# Fitting a nanobody to an ArsR family regulator

A tryptophan on a helix was the landmark of this site, with an aspartate and an arginine about a turn further along. They belonged to our target, an ArsR family transcriptional regulator from Burkholderiaceae.

The target sequence: MSFADRVLTALRADSQAMMTDLQLAKALGNADASKLSHHLLLLQDSGLVAKTATSGWRLTWAGHDRAEARSVA

The starting binder, a nanobody: EVQLVESGGGVVQPGGSLRLSCAASGFTISRYNMYWYRQAAGIERELIATILRDGRKRYVDSVKGRFTISRDNSENTMYLQMNSLRAEDTGLYYCARLHVGNPLAMYWGQGTLVTVSS

Modelled complex:
Amino acid sequence: MSFADRVLTALRADSQAMMTDLQLAKALGNADASKLSHHLLLLQDSGLVAKTATSGWRLTWAGHDRAEARSVA
Amino acid sequence: EVQLVESGGGVVQPGGSLRLSCAASGFTISRYNMYWYRQAAGIERELIATILRDGRKRYVDSVKGRFTISRDNSENTMYLQMNSLRAEDTGLYYCARLHVGNPLAMYWGQGTLVTVSS
Repeated sequence: MSFADRVLTALRADSQAMMTDLQLAKALGNADASKLSHHLLLLQDSGLVAKTATSGWRLTWAGHDRAEARSVA
Repeated sequence: EVQLVESGGGVVQPGGSLRLSCAASGFTISRYNMYWYRQAAGIERELIATILRDGRKRYVDSVKGRFTISRDNSENTMYLQMNSLRAEDTGLYYCARLHVGNPLAMYWGQGTLVTVSS
């Protein structure tokens, strides 16, 4: 499972369906902040995540569909 | 190869209607979830509508009741019927499909421009 798929999976598993950068880094085993930020921007550009009003990240429906397809991998 | 080509954009008055088309080639459109996004100047693309493989449809609140996504599997084409258009609907409209294996990529069309002005 790619790092990008791990980010999408973590967001899908969250009970609020949104996470800050810090929450994501912790969920991903204290992932490197620069690497995580880079992947979030690429995922946003691909339409799979979006910024929330509270400076967090949320899956778009396309992000949910992608994470769901990878849940059995 | 996978290609998506949007068409049907144009200039309309507020309250007008447009029908956008997304012609797909290189894959069978009914086997994939398909998405419509739009992008206003200076803003990131916004997902606005989805048609799932099983035919279920999803819309964001800002377009619900005004926009209808559909597909014609015999023509391998997806549509977006846009009614009661508003100035806020102005933007470049893209159809999209998930990329297999790479979550950092999507298949995108080139976009079709919709301008709603009085």

Every structure and binding outcome here came from computation, not from experiment. Residues are numbered sequentially along each chain, without an antibody numbering scheme.

That tryptophan, target W61, lay against the binder's framework and CDR2. Target D65 met polar side chains from CDR1 and CDR2, while CDR3 ran past target R66 toward A4, L42 and L43. Each variant was built on the best design so far, the baseline, and compared with it.

## V100F, N102E and P103Y

We begin in CDR3, where V100 and N102 only grazed target R66, and P103 rested on target A4, D5 and R66. With all three replaced, predicted binding was far weaker. No reliable pose emerged, so crowding by the new aromatic rings remained a guess.

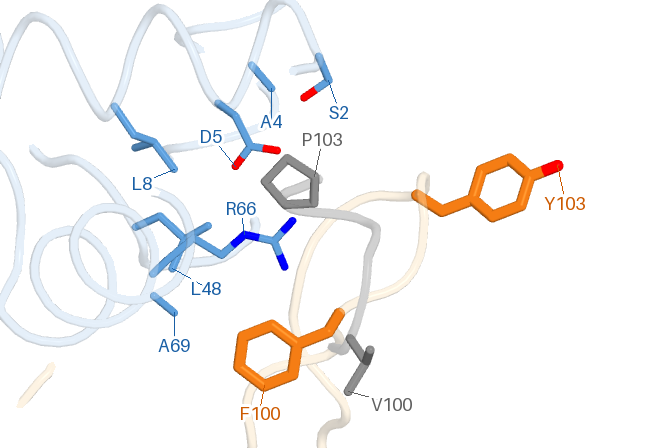
P103Y and V100F, laid onto the earlier pose near target A4, D5 and R66, with old side chains gray, new ones orange and target residues blue. Here and below, any dashes link polar atoms that lie close in one sampled model; the text follows the consensus of the predictions, so the two can differ.

## P103A

Here the same proline, lying against target A4, D5 and R66, became alanine on its own. The calculation disfavored it and gave no dependable pose. Alanine has less surface and a freer backbone, so proline probably supplied packing, loop rigidity or both.

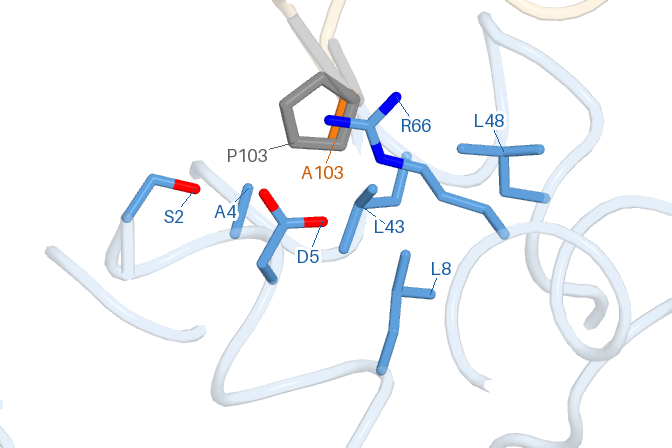
P103A beside target A4, D5, L8 and R66.

## G101E, P103V and L104S

This variant changed the proline with two CDR3 neighbors. The G101 backbone hydrogen-bonded to target R66, while L104 nestled among target A4, H39, L42 and L43, its backbone bonded to S46. The modelled interaction got weaker, and the pose was uncertain. Serine plausibly suited that largely nonpolar patch poorly, though the other substitutions could have contributed.

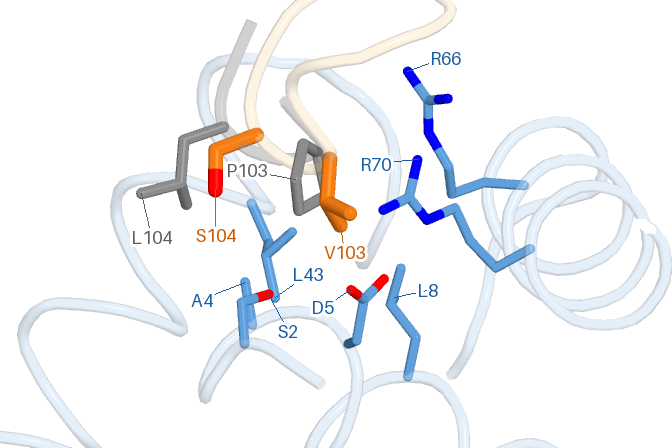
P103V and L104S with target A4, D5, L43 and R66.

## L52H, R58M and M106S

In CDR2, L52 brushed target D65, and R58 lay against target W61 while forming a salt bridge with D65. In CDR3, M106 leaned on target S46. The predicted effect was strongly negative. Methionine could not have kept the salt bridge, but with three changes and no trustworthy pose, the cause stayed open.

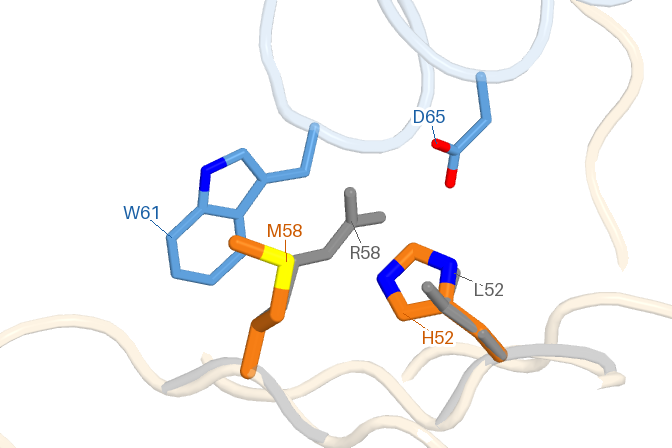
R58M and L52H, superimposed on the earlier pose beside target W61 and D65.

## N33F, R58K and G101A

Now every CDR changed. N33 had hydrogen-bonded to target D65, R58 had spanned target W61 and D65, and the G101 backbone had bonded to target R66. This variant was far inferior by the score and could not be placed with confidence. Lysine kept the charge, but phenylalanine could not replace asparagine's hydrogen bond, one possible source of the loss.

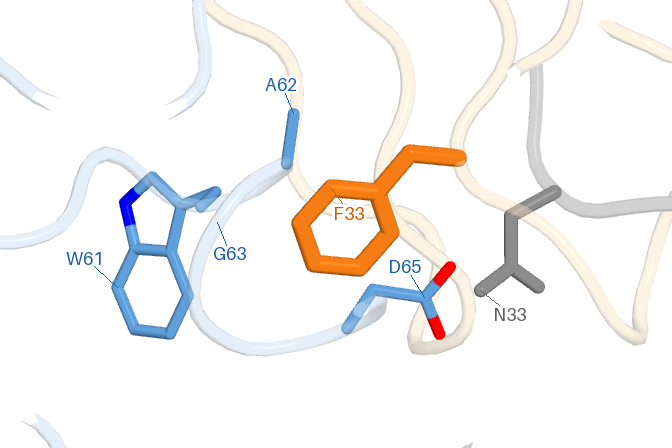
N33F near target W61, A62 and D65.

## T50S, Y59R and P103V

T50 and Y59, both in CDR2, skimmed target W61, while P103 sat on target A4, D5 and R66. Predicted binding became much weaker, with no settled pose. Losing the proline was a reasonable suspect, given the alanine variant, although valine was not tested alone.

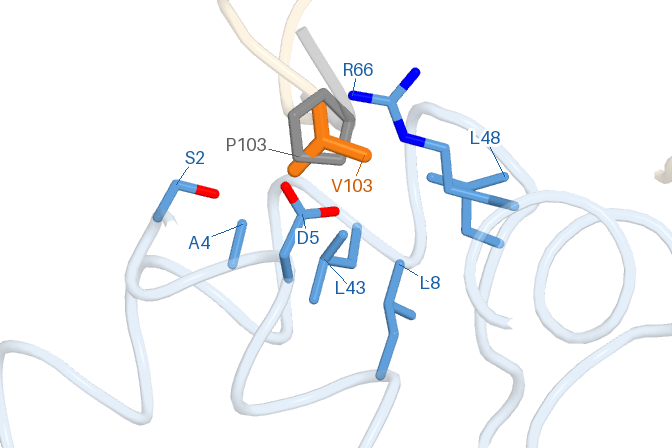
P103V among target A4, D5, L8 and R66.

## R58N

What about changing R58 alone, with its packing against target W61 and its salt bridge to D65? Asparagine was heavily disfavored by the calculation. The new contacts could not be read reliably, but a short, neutral side chain likely lacked both the reach along the tryptophan and the attraction to the aspartate.

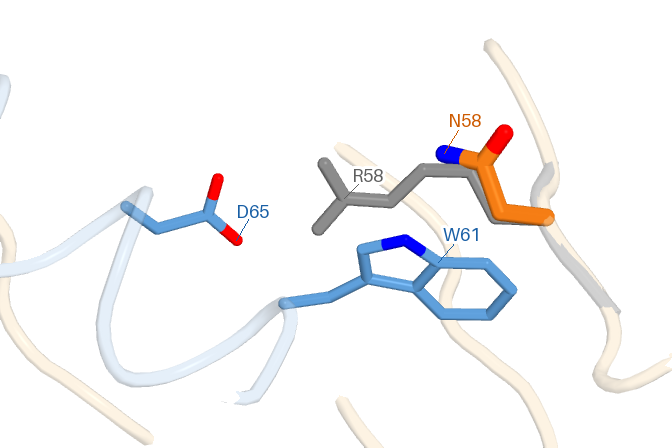
R58N, overlaid on the earlier pose with target W61 and D65.

## L98E and M106N

Two nonpolar CDR3 residues became polar: L98, which lay against target D65 and R66, and M106, which touched target S46. The modelled interaction got far weaker, and no clear pose was found. Glutamate may have been repelled by D65, or the pair may have given up useful packing.

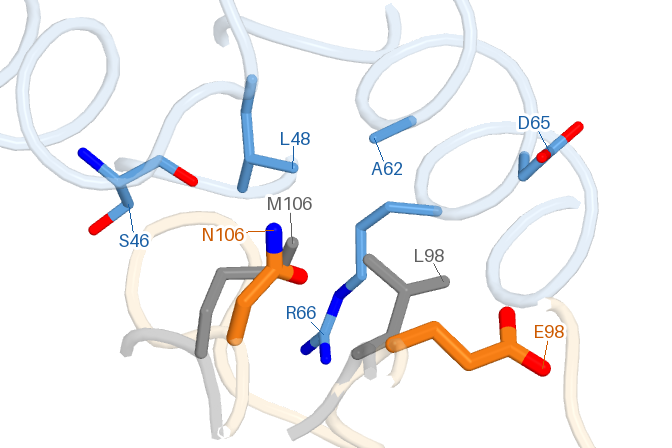
L98E and M106N, placed on the earlier pose near target S46, D65 and R66.

## A105L

A105, in CDR3, made only glancing contact with target S46. Leucine had a positive predicted effect, and this variant became the baseline.

The leucine itself still hardly reached S46. Elsewhere, binder framework R45 gained a salt bridge to target D45 and a hydrogen bond to its backbone. The V100 backbone gained a bond to target R66, and the L104 backbone lost its bond to S46. The benefit was therefore probably indirect, perhaps a shift in how the loop sat.

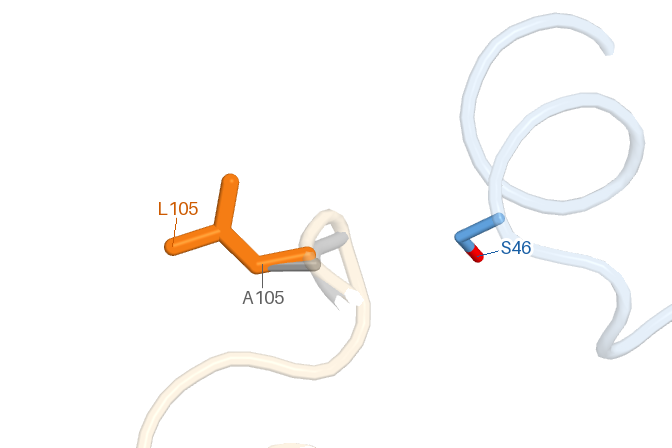
A105L next to target S46.

## T50W

With L105 carried forward, the small CDR2 threonine at the edge of target W61 became tryptophan. The result was far inferior by the score and lacked a credible pose. Aromatic rings can stack well, but there may have been no room here for another.

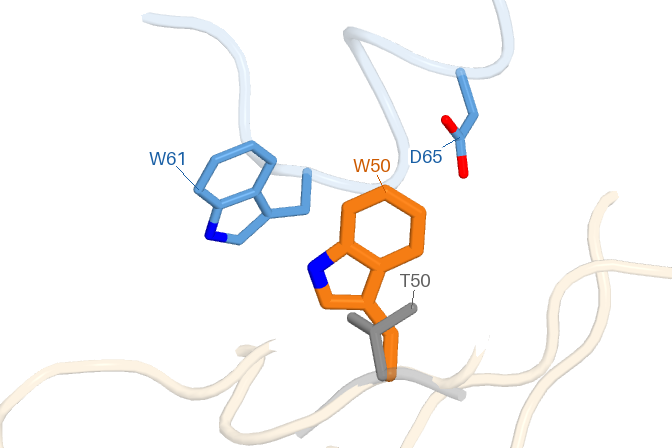
T50W beside target W61 and D65.

## L98Y

In this baseline, binder L98 was tucked against target A62 and R66. Tyrosine made predicted binding much weaker and left the pose unresolved. Together with the earlier glutamate variant, this suggested a space suited to a medium-sized nonpolar side chain.

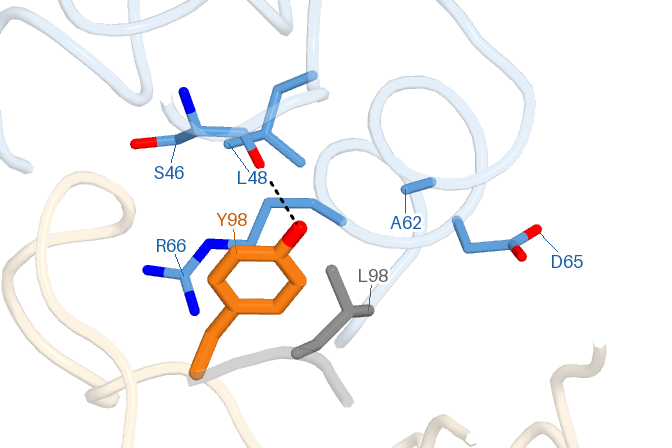
L98Y with target L48, A62, D65 and R66.

## L104K

Lysine replaced the CDR3 leucine that filled the patch of target A4, H39, L42 and L43. The predicted effect was negative.

K104 left the patch and only grazed target R66, while binder L105 moved against target L43, S46 and L48. Binder R45 lost its links to target D45, and V100 lost its bond to R66. Burying a charge is costly, so the loop apparently rearranged, with the neighboring leucine compensating only in part.

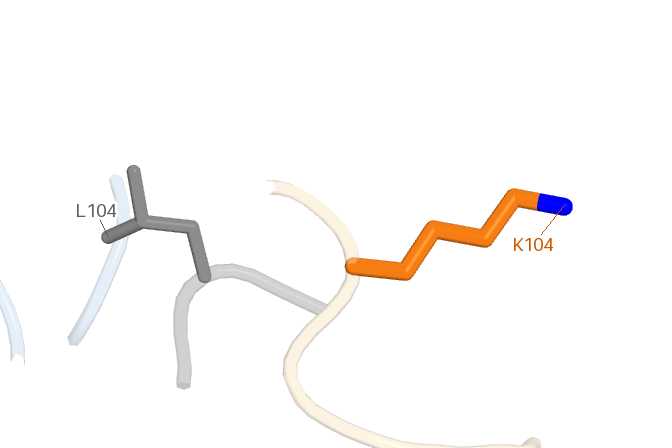
L104K, with the old binder laid onto the new pose and no target residue near enough to draw.

## M106V

M106, resting on target S46 late in CDR3, became the shorter, branched valine. The modelled interaction got weaker. Valine still touched S46, L98 gained target L48, and L104 regained its backbone bond to S46. However, L98 lost target R66, L104 lost target H39, and P103 lost a backbone bond to S46. Methionine may thus have helped position its neighbors.

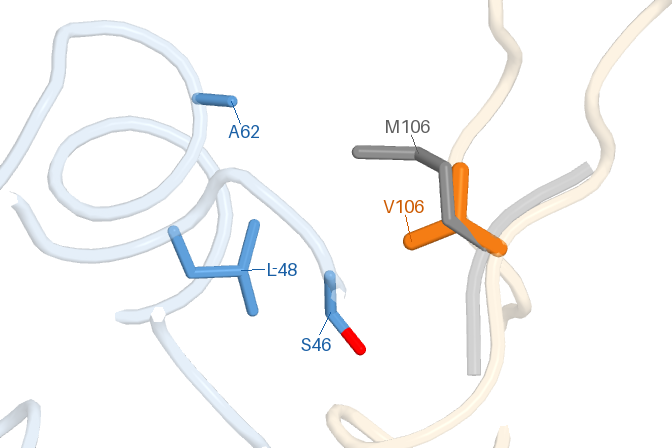
M106V near target S46, L48 and A62.

## L52T, H99G and L105A

L52 and L105 lightly touched target D65 and S46, respectively, and the backbone of H99, in CDR3, bonded to target R66. The calculation strongly disfavored this combination and offered no firm pose. Undoing A105L probably cost something, and glycine may have loosened the loop, but their shares could not be separated.

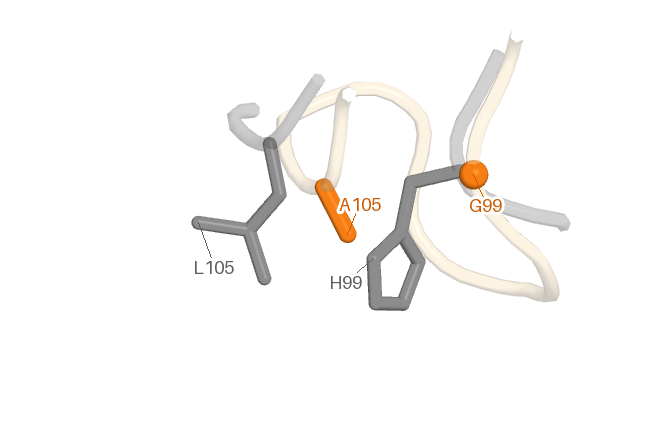
H99G and L105A, with no target residue within drawing range.

## Y59F, V100A and L104A

Y59 skirted target W61, the V100 backbone bonded to target R66, and L104 occupied the patch around target L42 and L43. Predicted binding was far weaker.

F59 stayed peripheral, and the A100 backbone bonded to target R70 while G101 took up R66. A104 lost the patch and merely brushed R66. The salt bridge from binder R45 and the P103 bond to target S46 also went. As with lysine, losing the leucine's packing seemed a likely cause, though here it was not isolated.

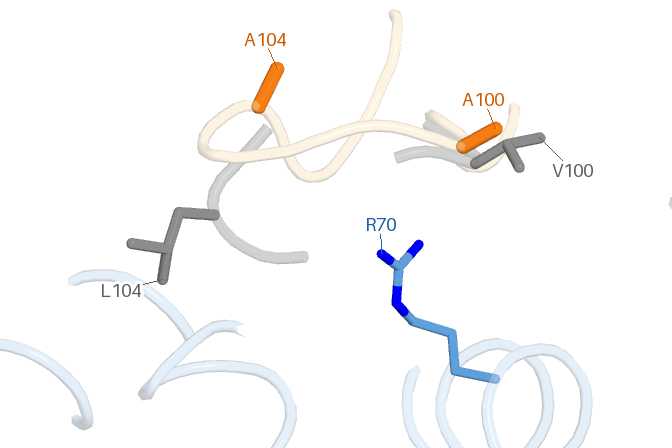
L104A and V100A near target R70, with the old binder laid onto the new pose.

## Y59M and P103M

Methionine replaced both Y59, at the fringe of target W61, and P103, which contacted target A4, D5 and R66 and bonded through its backbone to S46. The predicted effect was sharply negative, with no reliable pose. A flexible chain presumably could not stand in for the proline ring, although Y59M may also have mattered.

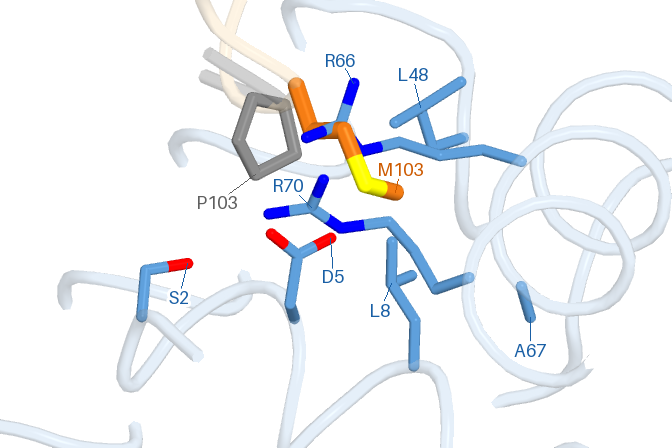
P103M, set onto the earlier pose near target D5, L8 and R66.

## L52K and V100Q

L52, in CDR2, scarcely reached target D65, and V100, in CDR3, held target R66 through its backbone. This variant was superior by the score and became the baseline.

K52 formed a salt bridge with D65, and Q100 kept the backbone bond. Binder R58 gave up its own bridge to D65, while T50 settled against target W61. So the aspartate had changed partners. Lysine may have been better placed to meet that charge, but neither substitution was tested alone.

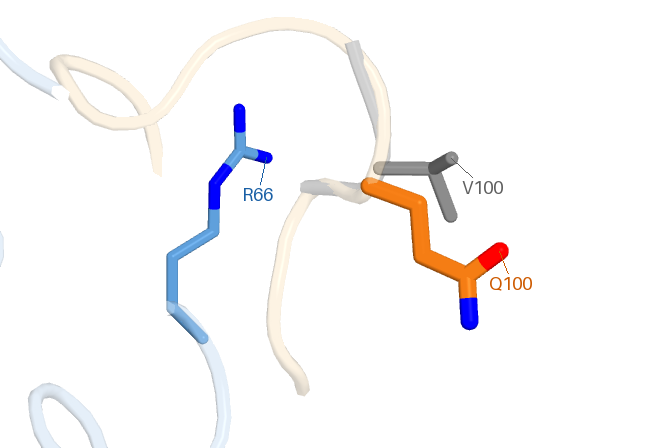
V100Q beside target R66.

## Y59V, G101S and N102D

On the baseline carrying K52, Q100 and L105, Y59 only brushed target W61, and G101 and N102 did the same at target R66. The modelled interaction got stronger, and all three substitutions were kept.

S101 made a backbone hydrogen bond to R66, while V59 and D102 stayed marginal. That bond may have helped, as may a negative charge near the arginine, but the credit belonged to the group.

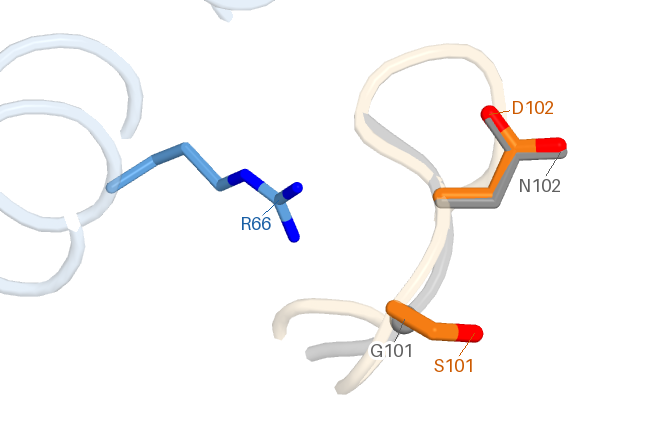
G101S and N102D beside target R66.

## The final design and what the target favored

That last variant was the best overall, with predicted binding far stronger than at the start. It carried L52K, Y59V, V100Q, G101S, N102D and A105L, and its interface was modelled with confidence.

The final sequence: EVQLVESGGGVVQPGGSLRLSCAASGFTISRYNMYWYRQAAGIERELIATIKRDGRKRVVDSVKGRFTISRDNSENTMYLQMNSLRAEDTGLYYCARLHQSDPLLMYWGQGTLVTVSS

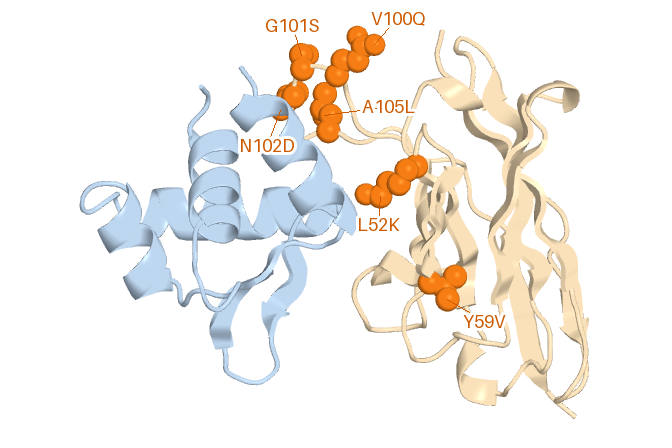
The whole final complex, with the target pale blue, the binder pale orange and side chains that differ from the start as orange spheres.

So what did this target want? Around target D65, the predictions favored hydrogen-bond donors and a positive charge, supplied by binder N33, Y35 and K52. Target W61 was enclosed by binder L47, T50, R58 and V60, with a small residue preferred at 50 and the long arginine at 58. Target R66 was held by the backbone of binder residues 99 to 101, suggesting that loop shape mattered there.

Elsewhere in CDR3, the calculation favored nonpolar side chains: leucine at 98, proline at 103, leucine at 104 against target A4, L42 and L43, leucine over alanine at 105, and methionine at 106. Framework Y37 and W108 added contacts at target G47 and S46.

The predictions argued against large aromatics at binder positions 50 and 98, shortening R58 or M106, replacing P103, and putting a charged or small residue at 104. The favored variants left those side chains in place and changed positions that had touched the target only lightly or through the backbone.